# Nanobody mutations against elongation factor 1-beta

The target, elongation factor 1-beta from Nitrososphaerota: MAKVLMLIRVMPSDETVDLDGLVDKISKGLPEGIELRESKREPIAFGAESLLMAFTMPDEEGHAYALEEYLRSFPEIQEFVTEFVTRI

The starting nanobody: EVQLVESGGGLVEAGGSLRLSCVASGLVSRIALLAWFRQVPGQEREFVSHILRLIPYTYYADSVKGRFTISRDNAKNAMYLQMNELKPDDTAVYYCAATTRREIDSVGDLDSYFWGQGTQVTVSS

Predicted complex (target, then binder):
């Protein structure tokens, strides 16, 4: 079955957000068919960090939208940006 | 804008190992994904493996899973392919590839890549 990988950068709402805890929360509630494959903290500026997350999902309509709506549900997330998408 | 130089190819007996290296230069901060492809004369380039630059997510063609390992060293702008348990069918020119695009089909979209010159791998039976 064809799959898609999405690399998403997540900006936390403020510097007090527990990024390891956020990864755990995101991973446990993922919509069906979507898997978190890797995550990494990345420094951005002035001591702030962002979270890079690699997700995989079936190459079918609706999965990317479901993931994005899921991420919008987290108050700990100020903003997220899709950095890279590829079929695999 | 991105230049790629492979090394490490050679002649090896079946069952042996080789490690390929690729060093990137130019606008390396724009690279989203690094890949290895291979080509047998008369055939199109075939996907082998890729790794994301920003996060160490890896993906492999079925024919090489469990035998090949891709890795990278971002401090050196380098990518590696450790090839173990080599078979005569692995004989090919191996190419380092990189893309700066934000959305691709990493296996099938050959036009999206910057390419190295290639390094020959020959596996004798």
């Amino acid at each position: 079955m064809a799959k898609v990988l999405m690399l998403i950068r997540v900006m936390p709402s403020d510097e007090t957000v527990d990024l390891d805890g956020l990864v755990d929360k995101i991973s446990k509630g993922l919509p069906e068919g979507i898997e978190l494959r890797e995550s990494k903290r990345e420094p951005i500026a002035f001591g702030a960090e962002s979270l890079l997350m690699a997700f995989t999902m079936p190459d079918e309509e609706g999965h990317a939208y479901a993931l994005e709506e899921y991420l919008r549900s987290f108050p700990e997330i100020q903003e997220f940006v899709t950095e890279f998408v590829t079929r695999i | 804008e991105v230049q790629l130089v492979e090394s490490g190819g050679g002649l090896v007996e079946a069952g042996g190992s080789l490690r390929l290296s690729c060093v990137a230069s130019g606008l390396v901060s724009r690279i989203a994904l690094l890949a290895w492809f291979r080509q047998v004369p008369g055939q199109e380039r075939e996907f082998v493996s890729h790794i994301l630059r920003l996060i160490p997510y890896t993906y492999y063609a079925d024919s090489v899973k469990g035998r090949f390992t891709i890795s990278r060293d971002n401090a050196k702008n380098a990518m590696y392919l450790q090839m173990n348990e080599l078979k005569p069918d692995d004989t090919a020119v191996y190419y380092c590839a990189a893309t700066t695009r934000r959305e691709i089909d990493s296996v099938g979209d050959l036009d999206s890549y910057f390419w190295g010159q290639g390094t020959q791998v020959t596996v004798s039976s």

The site lies on the target's beta strands. The nanobody's CDR1 touches target Phe84, CDR2 covers target Leu5, Leu7 and Arg37 to Lys40, and CDR3 hydrogen-bonds along target Val85 to Arg87. Numbering is sequential along each chain, not an antibody scheme.

Every structure here, and every gain or loss in affinity, is computed rather than measured. Each variant is compared with the parent sequence, the best design so far.

## Arg102 to Ile, Asp105 to Thr

What does removing two CDR3 charges do?

Result: Predicted affinity decreases sharply. In the parent, Arg102 hydrogen-bonds to the backbone of target Thr82 and Val85, and Asp105 rests against target Arg87. The variant has no reliable pose, so neither mutation can be singled out.

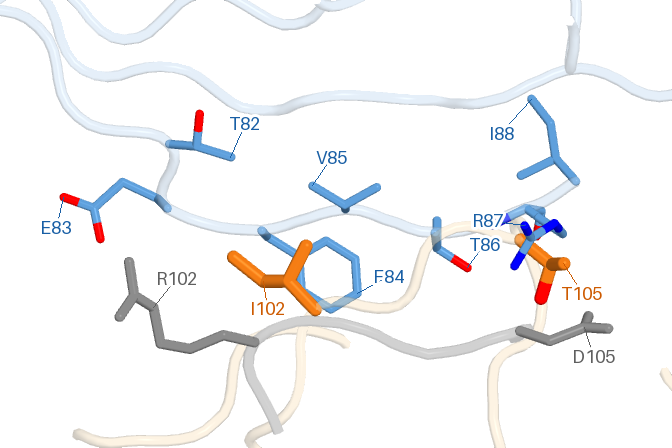
Arg102 to Ile and Asp105 to Thr, overlaid on the parent pose near target Thr82 to Ile88, with old side chains gray, new ones orange and target residues blue. The close-ups each come from a single predicted structure, whose polar contacts are dashed; the text goes by what most predictions agree on, which may be fewer bonds.

## Leu33 to Lys, Leu52 to Arg

How do positive charges fare in place of these leucines?

Result: The variant is predicted to bind far worse. Both leucines touch target Phe84, and binder Leu52 also meets target Leu5 and Leu7. No dependable pose emerges; burying charges against this hydrophobic patch is probably costly.

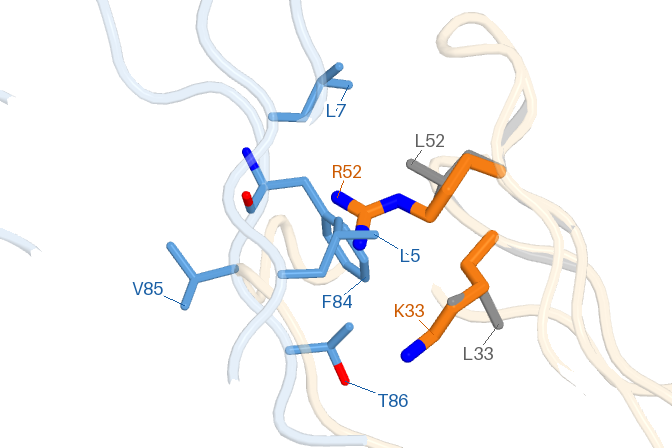
Leu33 to Lys and Leu52 to Arg, overlaid on the parent pose near target Leu5, Leu7 and Phe84.

## Gly108 to Ser

What follows from giving this CDR3 glycine a side chain?

Result: The variant ranks higher and becomes the parent. Neither residue touches the target steadily, and binder Arg102 loses its bond to target Thr82, so contacts do not explain the gain.

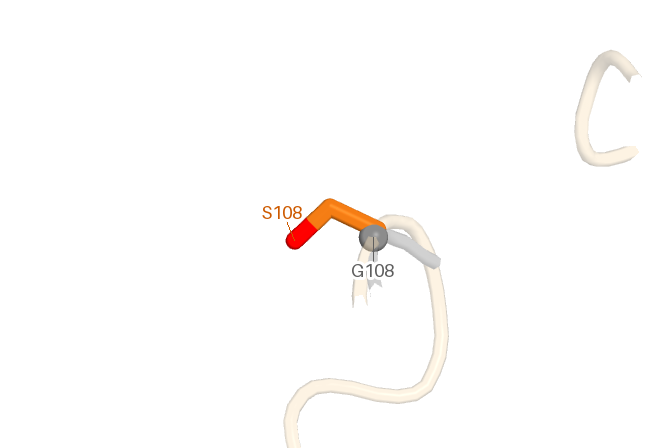
Gly108 to Ser, with no target residue close enough to draw.

## Ile55 to Tyr, Tyr57 to Ser, Ile104 to Asn

What happens when CDR2 and CDR3 change together?

Result: The variant comes out far behind in the prediction. The parent's Ile55 lies against target Leu7, Leu52 and Glu38 to Lys40; Tyr57 covers target Leu5, Arg37, Glu38 and Thr56; Ile104 meets target Phe84. Lost hydrophobic packing is a plausible cause, though the new pose is uncertain.

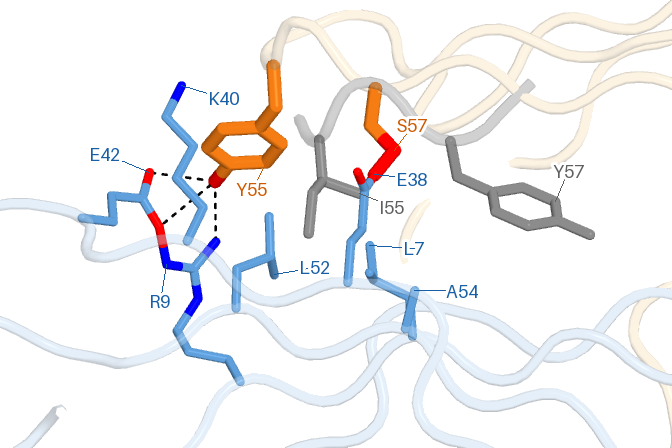
Ile55 to Tyr and Tyr57 to Ser near target Leu7, Glu38, Lys40 and Leu52.

## Tyr57 to Asn, Glu103 to Arg, Ile104 to Trp

How does the model treat a smaller residue, a reversed charge and a bulkier residue together?

Result: By the model, the variant is much less likely to bind. It gives up the Tyr57 ring and alters Glu103 and Ile104, which lie on target Val85 and Phe84 respectively. Tryptophan may crowd the strand, but no trustworthy pose confirms this.

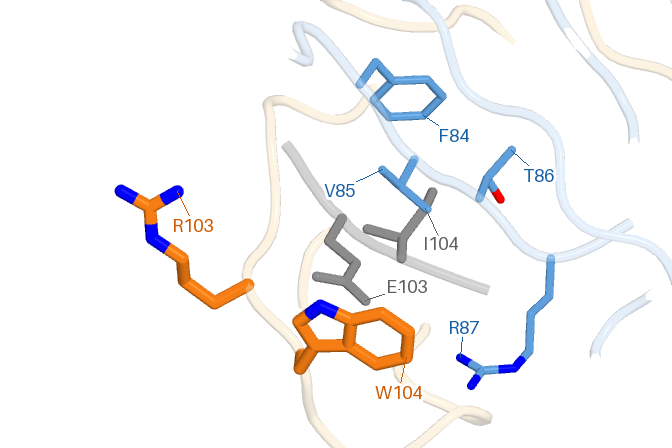
Glu103 to Arg and Ile104 to Trp, overlaid on the parent pose near target Phe84 to Arg87.

## Thr99 to Lys, Ile104 to Val, Asp105 to Lys

What do two lysines and a shorter hydrophobic residue do to CDR3?

Result: Predicted affinity decreases steeply. The parent's Thr99 has no steady contact, while Ile104 meets target Phe84 and Asp105 meets target Arg87. Valine may cover less of the ring and Lys105 may repel the arginine, but the pose is unresolved.

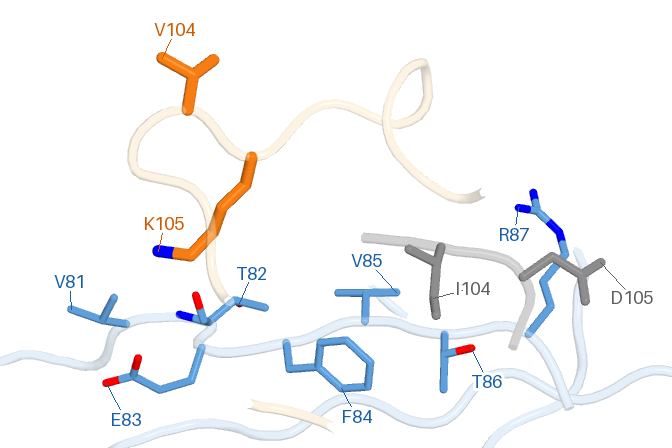
Ile104 to Val and Asp105 to Lys, overlaid on the parent pose near target Val81 to Arg87.

## Ile104 to Leu, Ser106 to Asp

What comes of pairing an isomer swap with a new acid?

Result: The variant is predicted to bind better and becomes the parent. Leu104 keeps target Phe84 and the backbone bond to Val85, trading its other hydrogen bonds for packing on Thr86. Asp106 gives up serine's bonds to target Thr86 and Arg87 and lies against Arg87, whose charge may suit it. Binder Asp105 and Val107 gain backbone bonds, suggesting the loop resettles.

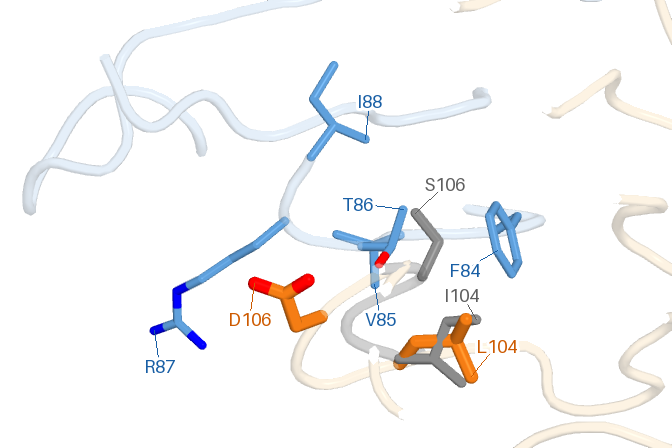
Ile104 to Leu and Ser106 to Asp beside target Phe84 to Ile88.

## Leu54 to Arg, Tyr59 to Ala, Ser112 to Gly

What is the effect of adding a CDR2 charge while trimming two side chains?

Result: Predicted affinity increases, and all three mutations carry forward. Arg54 exchanges leucine's contact with target Leu7 for packing on target Leu52 and salt bridges to Glu42 and Glu83, which probably outweigh repulsion from nearby Arg9. Ala59 loses tyrosine's contact with target Ile88, position 112 stays off the interface, and binder Thr99 now reaches target Phe84. The mutations share the credit.

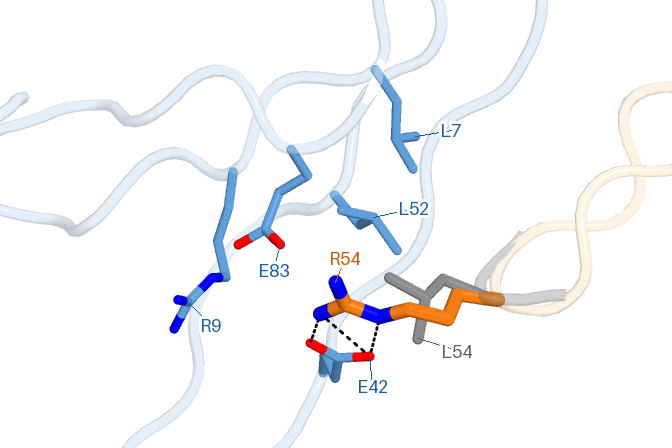
Leu54 to Arg among target Leu7, Arg9, Glu42, Leu52 and Glu83.

## Leu33 to Val, Asp106 to Gln

What if a CDR1 leucine shortens and a CDR3 acid turns neutral?

Result: The variant ranks much lower. Val33 still touches target Phe84, but binder Leu52 and Thr99 no longer do. Gln106 only grazes target Thr86 and Arg87, and binder Asp105 loses the salt bridge to Arg87 that it has in the parent. Both regions appear to loosen.

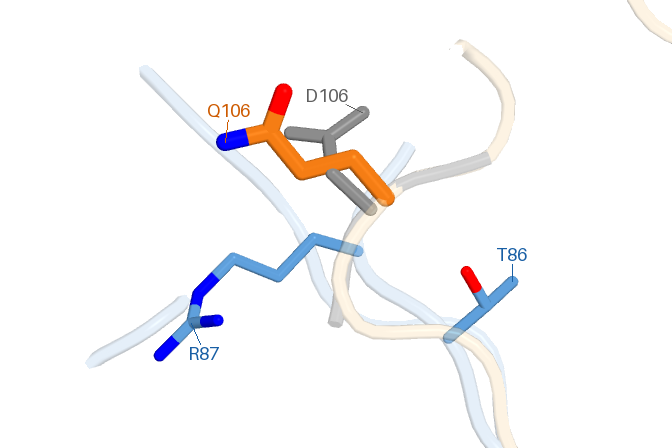
Asp106 to Gln beside target Thr86 and Arg87.

## Arg54 to Thr, Asp105 to Tyr, Val107 to Ile

How does the design respond to exchanging two charges and enlarging a valine?

Result: The variant comes out behind in the prediction. Thr54 keeps the backbone bond to target Lys40 but loses the bridges to Glu42 and Glu83. Tyr105 lies against target Arg87 without a salt bridge, and Ile107 loses valine's contact with target Ile88. The missing charge pairs probably contribute.

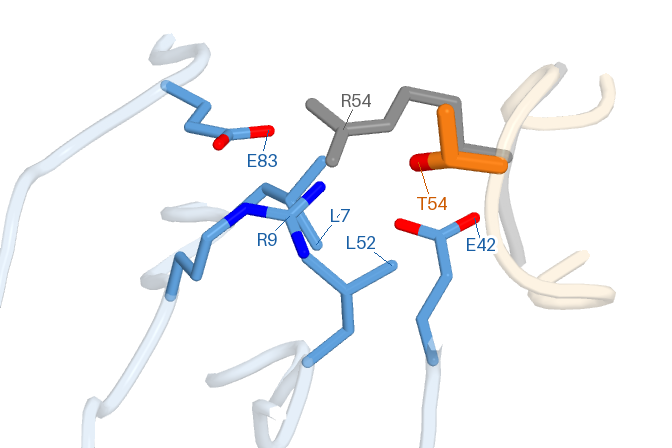
Arg54 to Thr near target Arg9, Glu42, Leu52 and Glu83.

## Leu33 to Ala, Thr58 to Ser, Asp105 to Pro

What do two smaller residues and a CDR3 proline bring?

Result: The model finds binding far less likely, and settles on no clear pose. Alanine offers less surface to target Phe84, while proline has neither the charge nor the backbone NH of Asp105, which binds target Arg87. Either could matter; the parent's Thr58 has no steady contact.

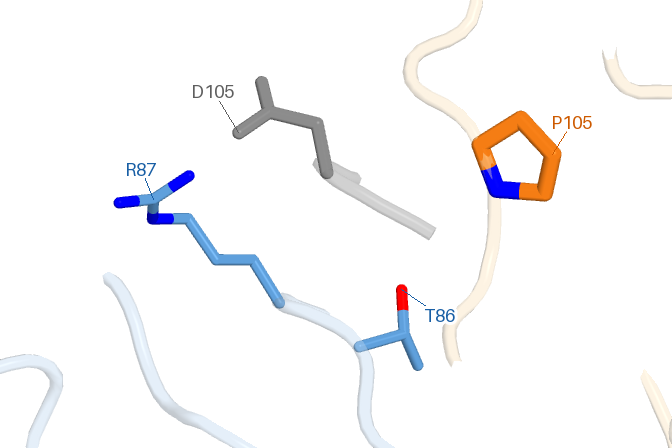
Asp105 to Pro, overlaid on the parent pose near target Thr86 and Arg87.

## Tyr57 to Ile, Thr99 to Ile

How does isoleucine fare at these two contact positions?

Result: Predicted affinity decreases greatly. In the parent, Tyr57 spans target Leu5, Arg37, Glu38 and Thr56, and Thr99 touches target Phe84. No reliable pose remains. Isoleucine may not replace a broad, flat ring, although every Tyr57 replacement comes with other mutations.

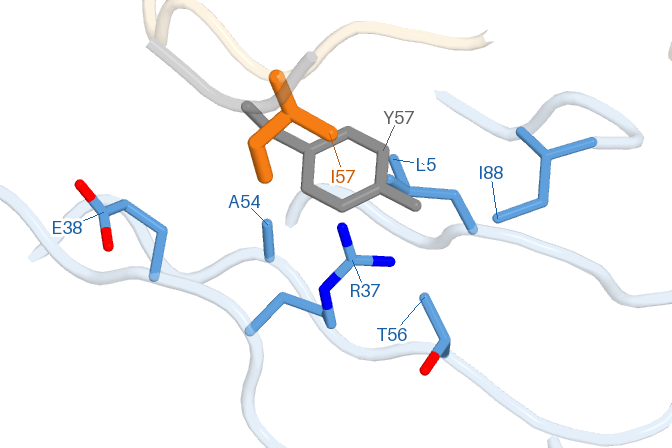
Tyr57 to Ile near target Leu5, Arg37, Glu38 and Thr56.

## Arg102 to Gly

What happens when this side chain is removed?

Result: The variant is predicted to bind worse. Glycine keeps the backbone bond to target Val85, but binder Asp105 loses its salt bridge to target Arg87. A more flexible loop is one possible explanation.

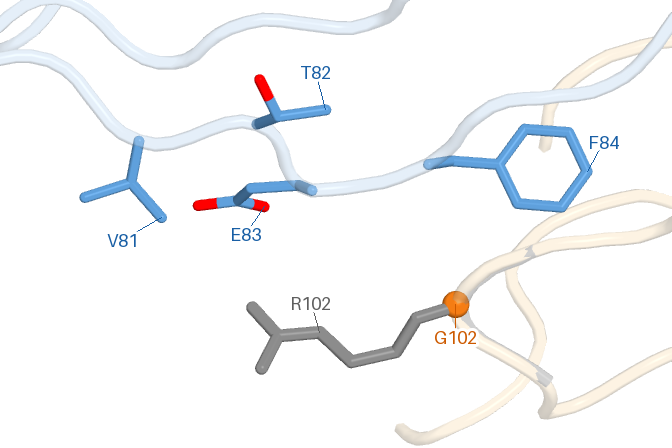
Arg102 to Gly near target Val81 to Phe84.

## Asp106 to Leu

How does a hydrophobic residue compare with the acid here?

Result: The variant ranks far lower. Asp106 lies against target Arg87, whereas leucine yields no credible pose. Since serine is tolerated and glutamine appears in a losing variant, the position may favor a short polar side chain.

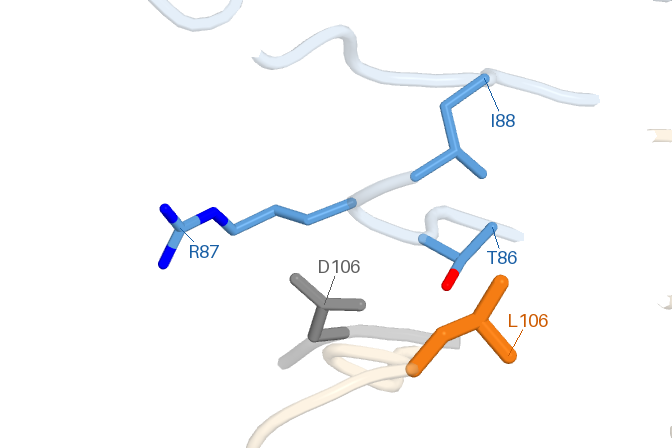
Asp106 to Leu, overlaid near target Thr86, Arg87 and Ile88.

## Leu104 to Ile

What does restoring the starting residue do?

Result: Predicted affinity decreases. Isoleucine keeps leucine's contacts and adds packing on target Thr86, while binder Leu52 loses target Leu7. This isolates a preference for leucine, which the local contacts do not explain.

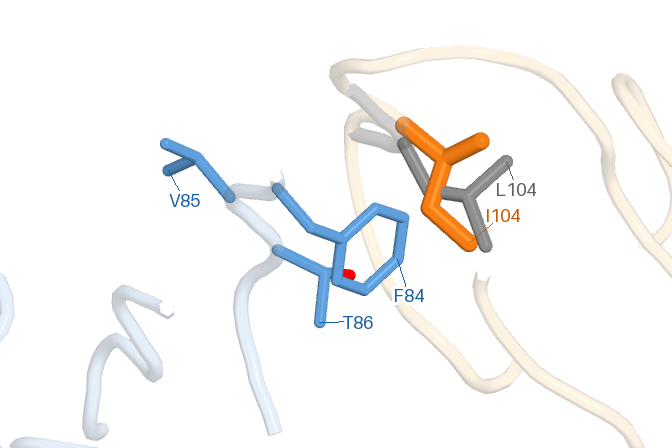
Leu104 to Ile beside target Phe84, Val85 and Thr86.

## Thr58 to Ser, Leu110 to Glu, Asp111 to Glu

What is the effect of mutations away from the contact surface?

Result: The variant comes out ahead in the prediction and is kept. None of these positions touches the target steadily before or after, and binder Leu52 loses target Leu7. The contacts offer no reason for the gain.

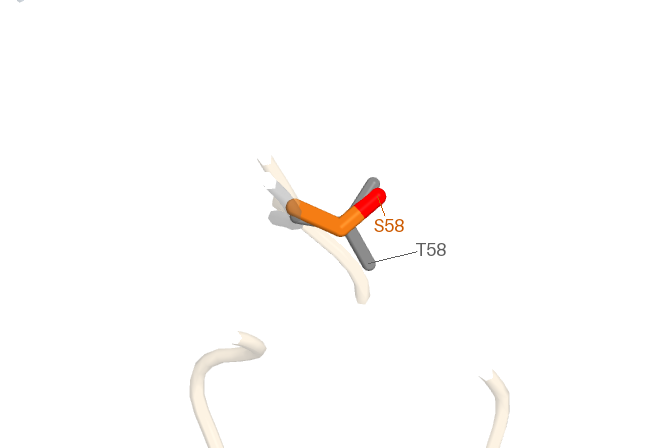
Thr58 to Ser, with no target residue close enough to draw.

## What the target wants

The best design overall: EVQLVESGGGLVEAGGSLRLSCVASGLVSRIALLAWFRQVPGQEREFVSHILRRIPYSAYADSVKGRFTISRDNAKNAMYLQMNELKPDDTAVYYCAATTRRELDDVSDEEGYFWGQGTQVTVSS

It carries Arg54, Ser58, Ala59, Leu104, Asp106, Ser108, Glu110, Glu111 and Gly112. It is predicted to bind far better than the starting nanobody, with a confidently modelled interface.

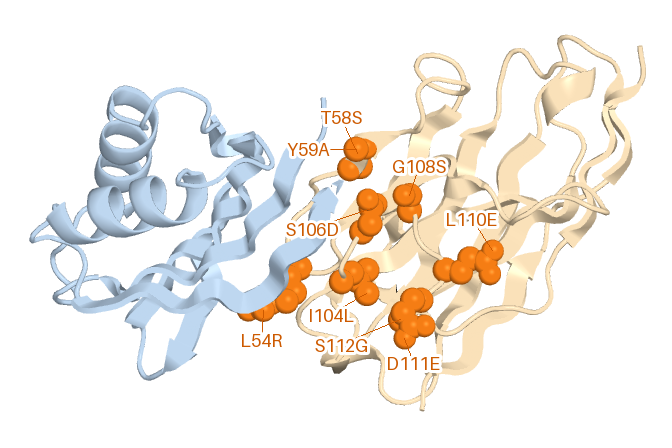
The final complex, with the target pale blue, the binder pale orange and side chains that differ from the start as orange spheres.

The predictions favor hydrophobic cover for target Phe84, supplied by binder Ala32, Leu33, Leu52 and Leu104, with leucine preferred to isoleucine at 104. In CDR2, they favor keeping Ile55 against target Glu38 to Lys40, aromatic Tyr57 over target Leu5 and Arg37, and positive Arg54 facing target Glu42 and Glu83. In CDR3, they favor backbone pairing with target Val85 to Arg87 through positions 102, 104, 105 and 107, with short acids at 105 and 106 beside target Arg87.

Single mutations argue against glycine at 102 and leucine at 106. Combined mutations suggest, less firmly, avoiding charges at 33 and 52, shrinking Leu33, and replacing Tyr57 or Asp105.